The target was the Veg protein from an unclassified Mycoplasma, possibly a single domain of it.

Target sequence: MNITKIKNMLEENASKNVRFKFNGNRNQTEEFNGKIINTYKYLFVVKPNDTGIKRSFTYTDILIGNLEIHFED

Starting antibody Fv, numbered sequentially along each chain: VH: QVQLLESGGGLVQPGRSLRLSCAASGFTFSNYSMHWVRQPPGKGLEWVSGSSSNGRRIVYADSVKGRFTISRDSAKNSLHLQMNSLRVEDTALYYCAKATSYYDFRRQIIVWKMIWGQGTMVTVSS VL: AIRMTQSPSSLSASVGDRVTITCRASQSVDSELNWYQQKPGKAPNLLIYAATSLQSGVPSRFSGSGSGTDFTLTISSLQPEDFATYYCQQLESKPWTFGGGTKVEIK

The predicted pose of the binder on its target:
């Protein structure tokens, strides 16, 4: 698995409003709904529904499970 | 229920064109990647083309590149395949398919699932 | 493109038999492989996704195993409704490719 393959999968699922689970803070979990609004070479940008404040994540965050994305309705 | 209804197939001569349509219902069309898969009579399956949910990432099988064009019409919830310069080997039942995916980080794989329509028959014969 | 070699191309079996179908990829597809059942005049139905995961509503007599290049679909006790053609499909990279199919016929 590589970051290019993850980037391509995210682009195939662009436009979805989906659930995110962020585990990047030790022993803390954050969940929110939002949309992927941009995909760049090494990072992507999410707009959470609740805050509207754009956040960036790396494709490595997905690769190692720091960020989980649930695309199912 | 998810429903995919293909149309536009028929009998045509080599070198001619056809346009296939796939009417989608029972899901938010703009949320899913859409694909065409074909099956020649009595033979196996061949993936033909796919379009990302927003239509910006498009891929073709080598056998159809330059001759076939996939497109989406979000206003009509429909997927299309414009098939130009048809050849006898393009004779097949053409299926429309909806695809979903997610990343399984524990297995480090992308999980794909496809839901298929019933197909529309294209026969290319002199 | 990743070439998928499926064997056997056909087999004859009796109700109650254990049936094993294999699929080999020309390069590693990790576990990004699906198995389908197709009956005459019908679209393929998903049986197994991600090499080993049973699709909802599919009987537990179906199982998938393998990773990398070698994959197996097993039907532990063949039932009358299982006489069909089975396909593997790799989804590791586009173009997505299918095995040539295995027709399971009544003996």
């Amino acid at each position: 698995m590589n970051i290019t393959k993850i980037k391509n999968m995210l682009e195939e699922n662009a436009s979805k409003n989906v659930r995110f689970k962020f585990n990047g803070n030790r022993n803390q979990t954050e969940e929110f709904n939002g949309k992927i609004i941009n995909t760049y070479k090494y990072l992507f940008v999410v707009k959470p529904n609740d805050t509207g404040i754009k956040r960036s994540f790396t494709y490595t965050d997905i690769l190692i499970g720091n960020l989980e994305i649930h695309f199912e309705d | 229920q998810v429903q995919l209804l293909e149309s536009g197939g028929g009998l045509v001569q080599p070198g001619r064109s056809l346009r296939l349509s796939c009417a989608a219902s029972g899901f938010t069309f703009s949320n899913y990647s859409m694909h065409w898969v074909r099956q020649p009579p009595g033979k196996g399956l061949e993936w033909v083309s796919g379009s990302s949910s927003n239509g910006r990432r498009i891929v073709y099988a080598d056998s159809v590149k330059g001759r076939f064009t996939i497109s989406r019409d979000s206003a009509k919830n429909s997927l299309h395949l414009q098939m130009n310069s048809l050849r006898v080997e393009d004779t097949a039942l053409y299926y429309c398919a909806k695809a979903t995916s997610y990343y399984d980080f524990r297995r480090q794989i992308i999980v794909w699932k496809m839901i298929w329509g019933q197909g529309t028959m294209v026969t290319v014969s002199s | 493109a990743i070439r998928m070699t499926q064997s056997p191309s056909s087999l004859s079996a009796s109700v109650g038999d254990r049936v094993t179908i294999t699929c080999r990829a020309s390069q590693s597809v990790d576990s990004e492989l699906n198995w389908y059942q197709q009956k005459p005049g019908k679209a393929p139905n998903l049986l197994i996704y991600a090499a080993t995961s049973l699709q909802s509503g599919v009987p537990s007599r179906f199982s998938g195993s393998g990773s990398g290049t070698d994959f197996t679909l097993t039907i532990s006790s063949l039932q009358p409704e299982d006489f069909a053609t089975y396909y593997c499909q790799q989804l590791e990279s586009k173009p997505w490719t299918f095995g040539g199919g295995t027709k399971v016929e009544i003996k």

All structures were computed, and effects on binding were judged from those predictions rather than measured.

The first mutant changed heavy-chain tyrosine 102 to histidine, and predicted affinity held. Tyr102, in CDR-H3, lay against the target's Phe71, and histidine did the same, so a smaller ring seemed sufficient. The starting design remained the template for further substitutions.

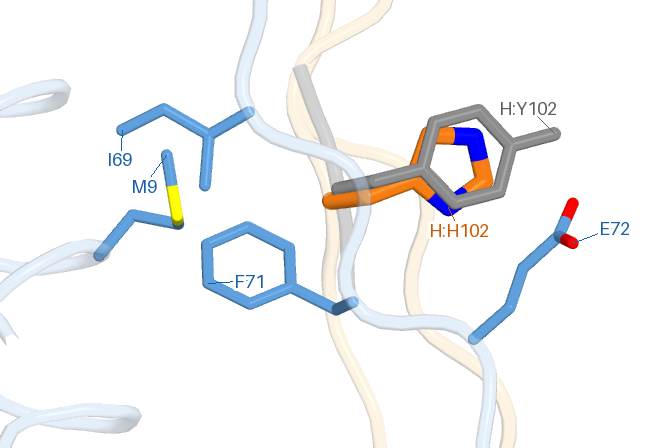
Heavy-chain tyrosine 102 to histidine, with the old side chain in gray, the new one in orange, and target Met9, Ile69, Phe71 and Glu72 in blue. The close-ups each come from a single predicted structure, whose polar contacts are dashed; the text follows the consensus of the predictions, so the two can differ.

For this binder, heavy-chain arginine 57 to lysine was neutral in the prediction. In CDR-H2, Arg57 had touched target Asn8 and formed a salt bridge with Glu12. Lysine hydrogen-bonded to Asn8 and paired with Glu11 instead, while two contacts with target Lys5 disappeared elsewhere. One acidic partner apparently replaced another, and the template kept arginine.

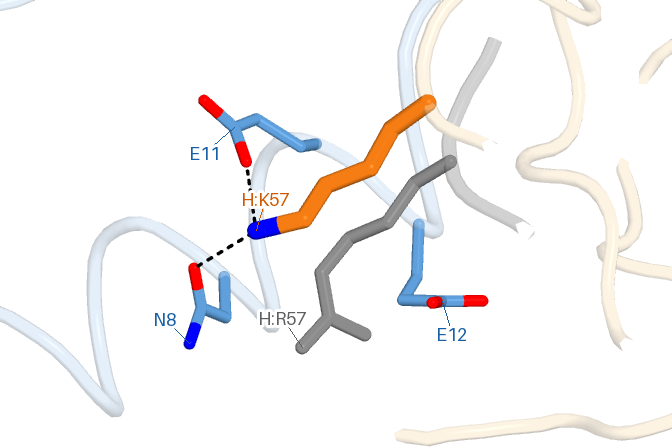
Heavy-chain arginine 57 to lysine, beside target Asn8, Glu11 and Glu12.

After heavy-chain serine 53 to leucine, asparagine 54 to arginine and arginine 57 to leucine, modelled binding was reduced. Ser53 had hydrogen-bonded to the target backbone at Glu12 and Ala14, whereas leucine only rested on Glu12 and Asn13. Leu57 still touched Asn8 but could form no salt bridge. Arg54 gained a hydrogen bond to target Ser15, which probably failed to offset the lost polar contacts. The mutant was dropped.

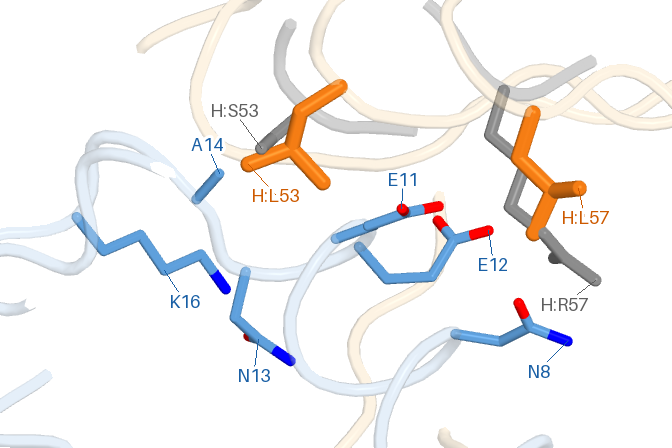
Heavy-chain serine 53 to leucine and arginine 57 to leucine, near target Asn8, Glu12, Asn13 and Ala14.

With heavy-chain tyrosine 32 to serine, computed affinity stayed about level. This CDR-H1 tyrosine had leaned on target Lys16 and hydrogen-bonded to Asp73, while serine made no lasting contact. Those interactions with target loops evidently contributed little, though Tyr32 stayed in the template.

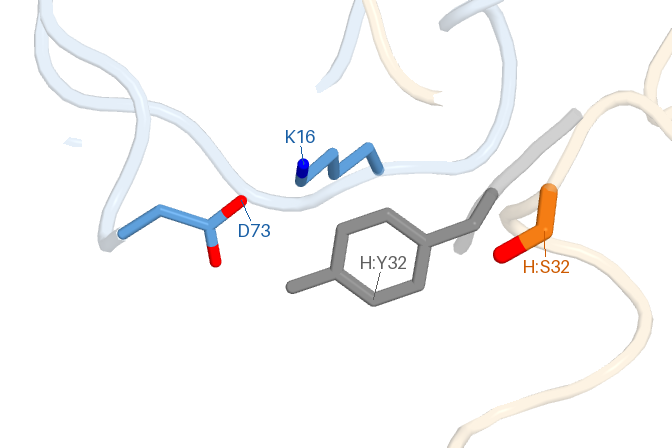
Heavy-chain tyrosine 32 to serine, with target Lys16 and Asp73.

Heavy-chain tyrosine 103 to leucine was predicted to hinder binding. Tyr103 reached from CDR-H3 into a hydrophobic patch of target Met1, Ile6, Ile62 and Leu63, and hydrogen-bonded to the Leu63 backbone. Leucine retained only Met1. It was presumably too short to span the patch, and it had no hydroxyl for the bond. Tyrosine was retained.

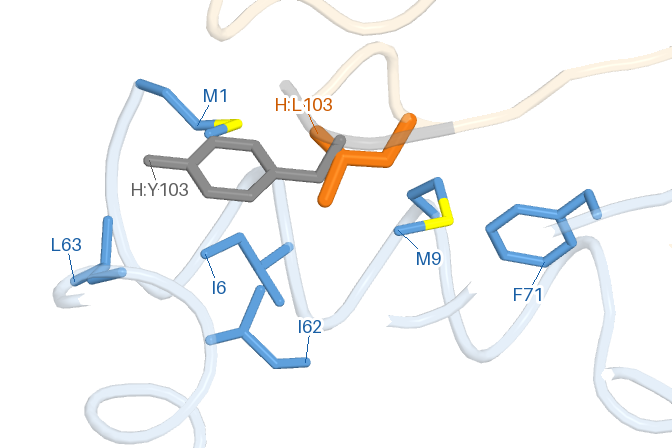
Heavy-chain tyrosine 103 to leucine, among target Met1, Ile6, Ile62 and Leu63.

Following heavy-chain serine 33 to tyrosine, tyrosine 102 to phenylalanine and isoleucine 110 to valine, predicted binding fell sharply. Ser33 had only grazed target Glu12, Tyr102 had met Phe71, and Ile110 had covered Met1, Lys5 and Met9. The mutant could not be placed reliably on the target, so no new contacts explained the loss. It was discarded.

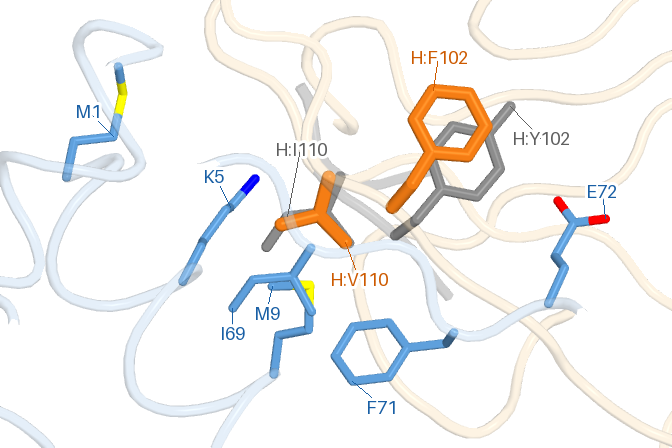
Heavy-chain isoleucine 110 to valine and tyrosine 102 to phenylalanine, with target Met1, Lys5, Met9 and Phe71.

Changing light-chain glutamate 92 to aspartate left modelled affinity about where it was. At this CDR-L3 position, both acids formed a salt bridge and a backbone hydrogen bond with target Lys5, whose flexible side chain could probably accommodate either length. The template was unchanged.

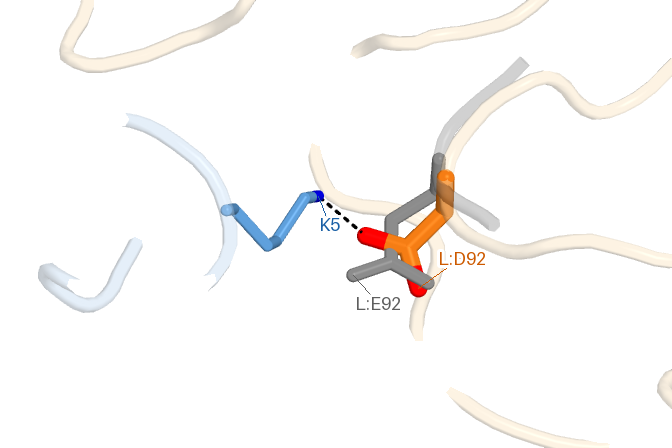
Light-chain glutamate 92 to aspartate, next to target Lys5.

Together, heavy-chain serine 53 to arginine, tyrosine 102 to phenylalanine and glutamine 108 to asparagine severely hindered predicted binding. Gln108 had merely brushed target Met1 and Leu63, and the mutant had no trustworthy bound structure. Arginine may have been too bulky where Ser53 approached the target backbone, but the substitutions were not separated. None was kept.

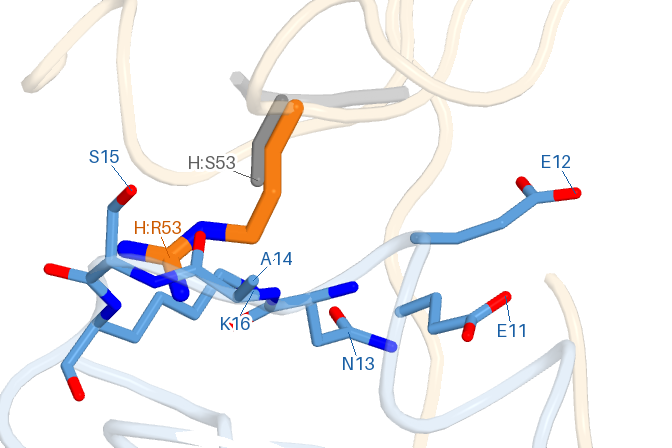
Heavy-chain serine 53 to arginine, laid onto the template's pose near target Glu12, Asn13 and Ala14.

After heavy-chain tyrosine 103 to phenylalanine and isoleucine 110 to tryptophan, computed binding was greatly reduced. Again the binding mode was uncertain. Phenylalanine lacked the hydroxyl for bonding to target Leu63, and tryptophan might have crowded the surface around Lys5 and Met9. The pair was set aside.

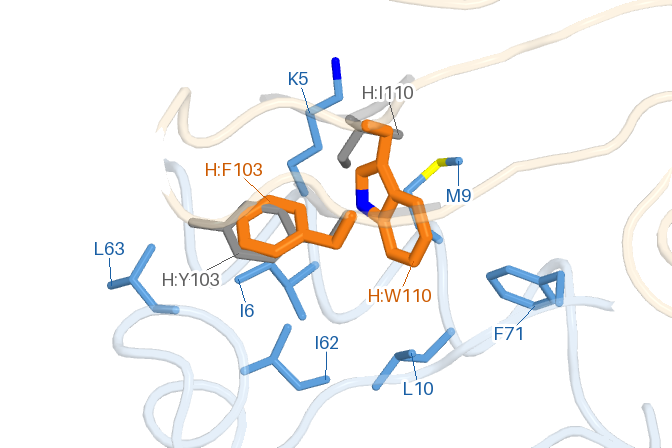
Heavy-chain tyrosine 103 to phenylalanine and isoleucine 110 to tryptophan, with target Lys5, Ile6, Met9, Ile62 and Leu63.

As a result of heavy-chain isoleucine 110 to alanine, predicted affinity dropped steeply. This substitution alone left the complex without a dependable pose, suggesting that Ile110's cover over target Met1, Lys5 and Met9 anchored CDR-H3. Shortening it may also have harmed the earlier valine mutant. Isoleucine stayed.

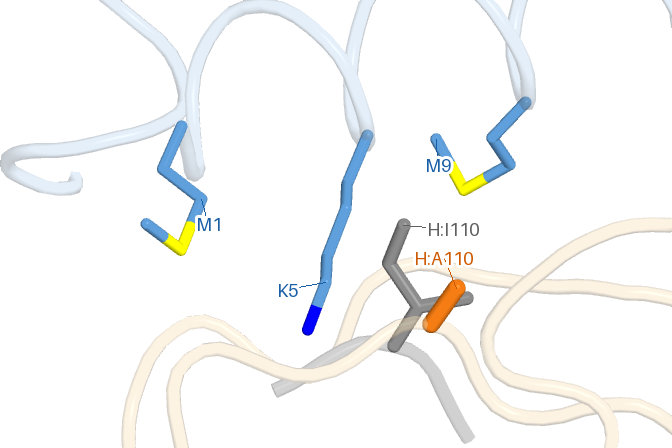
Heavy-chain isoleucine 110 to alanine, facing target Met1, Lys5 and Met9.

Heavy-chain serine 101 to valine with light-chain aspartate 30 to serine greatly helped modelled binding. Ser101 had hydrogen-bonded to target Asn13. Valine bonded to Asn13 through its backbone and added packing against Met9 and Glu12. Light-chain position 30 went from skimming target Met1 to no stable contact, and light-chain Lys94 lost its salt bridge with Glu12. The added packing was the likelier cause, although neither substitution was tested alone. This mutant became the template.

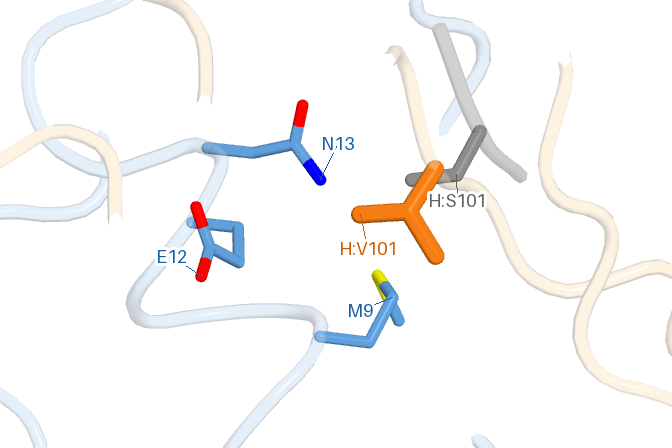
Heavy-chain serine 101 to valine, with target Met9, Glu12 and Asn13.

With heavy-chain tyrosine 103 to phenylalanine and tryptophan 112 to tyrosine, predicted binding weakened. Phe103 still occupied the hydrophobic patch and reached target Met9, but lost both the packing and the hydrogen bond at Leu63. Tyr112 scarcely reached target Glu12, on which tryptophan had rested. Either loss could have mattered, despite other residues gaining contacts with Glu12. The template stood.

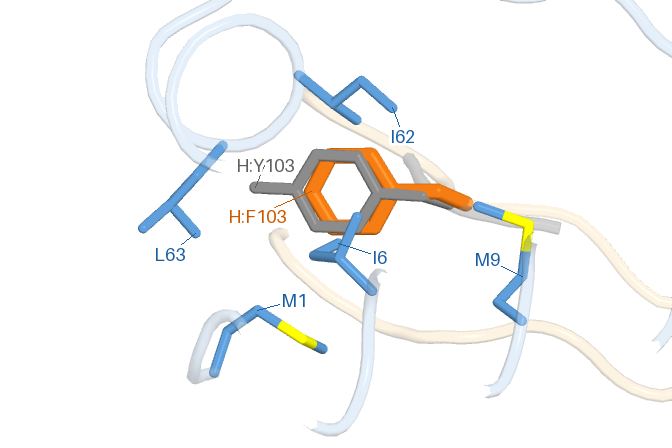
Heavy-chain tyrosine 103 to phenylalanine, among target Met1, Ile6, Met9, Ile62 and Leu63.

As a result of heavy-chain asparagine 31 to histidine, phenylalanine 105 to tyrosine and isoleucine 109 to threonine, computed affinity increased. His31 extended the CDR-H1 contact from target Lys16 to include Ser15. Tyr105 lay on Ile64 and Gly65, where phenylalanine had met Gly65 and Glu68, and position 109 remained marginal to Met1. The two new rings may have fitted the surface better, but their shares were unknown. All three substitutions entered the template.

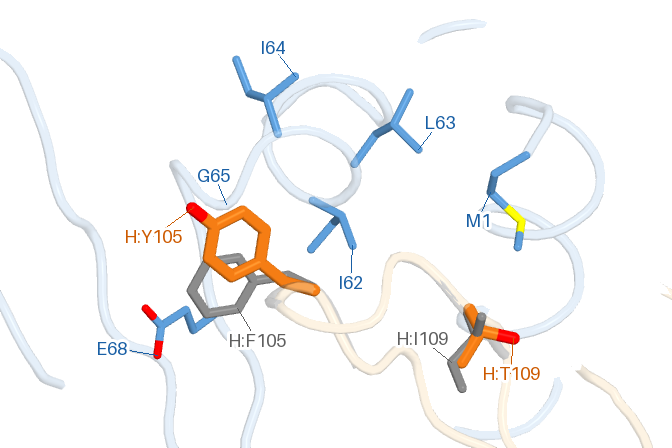
Heavy-chain phenylalanine 105 to tyrosine and isoleucine 109 to threonine, with target Met1, Ile64, Gly65 and Glu68.

Heavy-chain tyrosine 103 to arginine, threonine 109 to valine and tryptophan 112 to glutamate were predicted to hinder binding badly. Arg103 hydrogen-bonded to the target backbone at Ile62 and Leu63, but packed against only Met1 and Met9. Glu112 gave up the contact with target Glu12, Val109 stayed peripheral, and light-chain Glu32 lost its salt bridge to Lys5. A charge in the hydrophobic patch and an acid near Glu12 were both plausible liabilities. The mutant was abandoned.

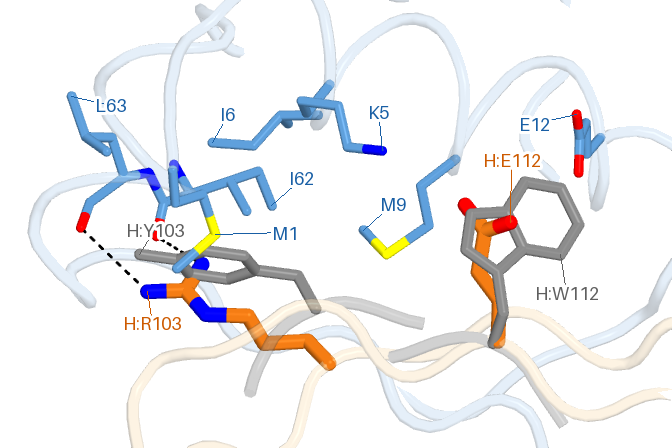
Heavy-chain tyrosine 103 to arginine and tryptophan 112 to glutamate, with target Ile6, Met9, Glu12, Ile62 and Leu63.

After heavy-chain serine 33 to tyrosine and valine 101 to isoleucine, modelled binding declined. Tyr33 gained hydrogen bonds to target Glu12 and Asn13, but Ile101 kept only Met9, losing valine's contacts with those same two residues. Heavy-chain Tyr102 also left target Phe71. Two larger side chains may have overfilled this spot, and neither was adopted.

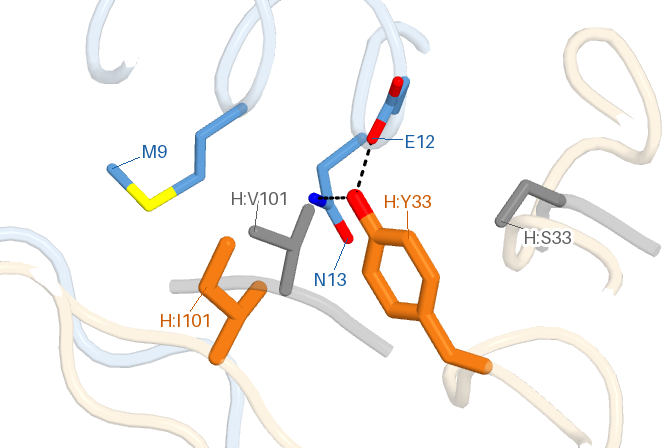
Heavy-chain valine 101 to isoleucine and serine 33 to tyrosine, around target Met9, Glu12 and Asn13.

With heavy-chain serine 53 to asparagine, arginine 57 to phenylalanine and isoleucine 110 to leucine, predicted affinity held. Asn53 maintained hydrogen bonding to the target backbone, and Leu110 covered the same three residues as isoleucine. Phe57 merely leaned on target Glu11, with which Arg57 had paired in this template, while light-chain Lys94 regained its salt bridge to Glu12. Similar size at 110 and polarity at 53 seemed to preserve the fit. The template did not change.

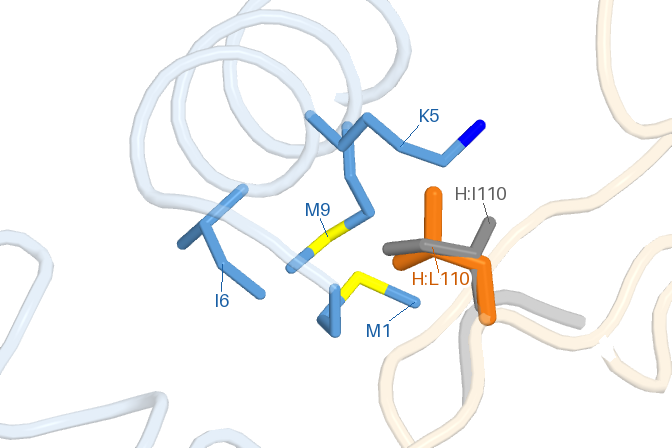
Heavy-chain isoleucine 110 to leucine, against target Met1, Lys5, Ile6 and Met9.

For this binder, heavy-chain glutamine 108 to phenylalanine helped computed binding. Gln108 had by then formed a hydrogen bond to the target's Leu63 backbone, which phenylalanine traded for packing on Ile64. Heavy-chain Tyr105 moved from Ile64 toward target Glu68, and His31 gained a hydrogen bond to Asp73. Covering the nonpolar Ile64 with a ring probably outweighed the lost bond, and the substitution was kept.

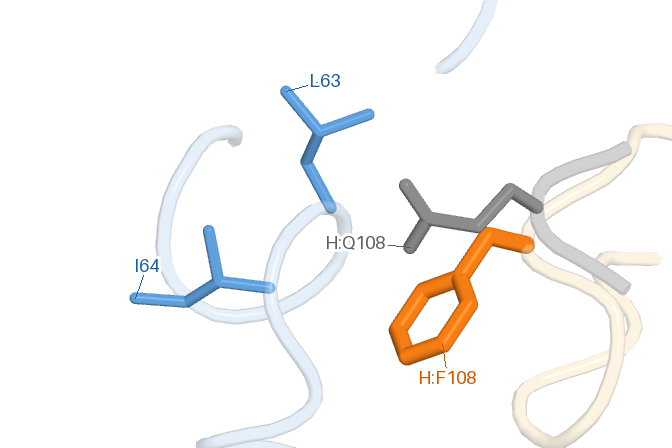
Heavy-chain glutamine 108 to phenylalanine, beside target Leu63 and Ile64.

That mutant was the best overall, with a confidently modelled interface and far better predicted binding than the start. It carried heavy-chain His31, Val101, Tyr105, Phe108 and Thr109, and light-chain Ser30.

Final sequence: VH: QVQLLESGGGLVQPGRSLRLSCAASGFTFSHYSMHWVRQPPGKGLEWVSGSSSNGRRIVYADSVKGRFTISRDSAKNSLHLQMNSLRVEDTALYYCAKATVYYDYRRFTIVWKMIWGQGTMVTVSS VL: AIRMTQSPSSLSASVGDRVTITCRASQSVSSELNWYQQKPGKAPNLLIYAATSLQSGVPSRFSGSGSGTDFTLTISSLQPEDFATYYCQQLESKPWTFGGGTKVEIK

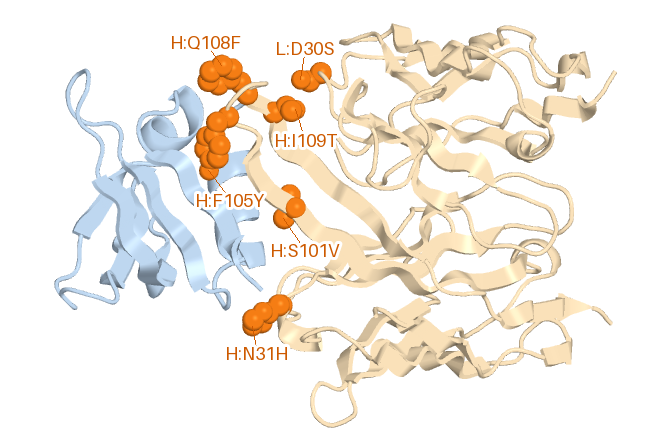
The final complex, with the target in pale blue, the binder in pale orange and side chains differing from the start as orange spheres.

The predictions favored a CDR-H3 covering the target's hydrophobic surface. Heavy-chain 103 did best as tyrosine, packing on Ile6, Ile62 and Leu63 while bonding to the backbone. Position 110 called for isoleucine or leucine over Met1, Lys5 and Met9, and 108 benefited from phenylalanine on Ile64. Valine at 101, histidine at 31 and tyrosine at 105 were favored, though only within combinations.

Around that core, the better models kept a small polar residue at heavy-chain 53 against the Glu12 backbone, and light-chain acids at 32 and 92 facing target Lys5. Heavy-chain 32, 57 and 102 tolerated some change. The predictions argued against replacing Tyr103 or shrinking Ile110. Less certainly, since these came in combinations, they disfavored tryptophan at 110, leucine or arginine at 53, tyrosine at 33 and replacing Trp112.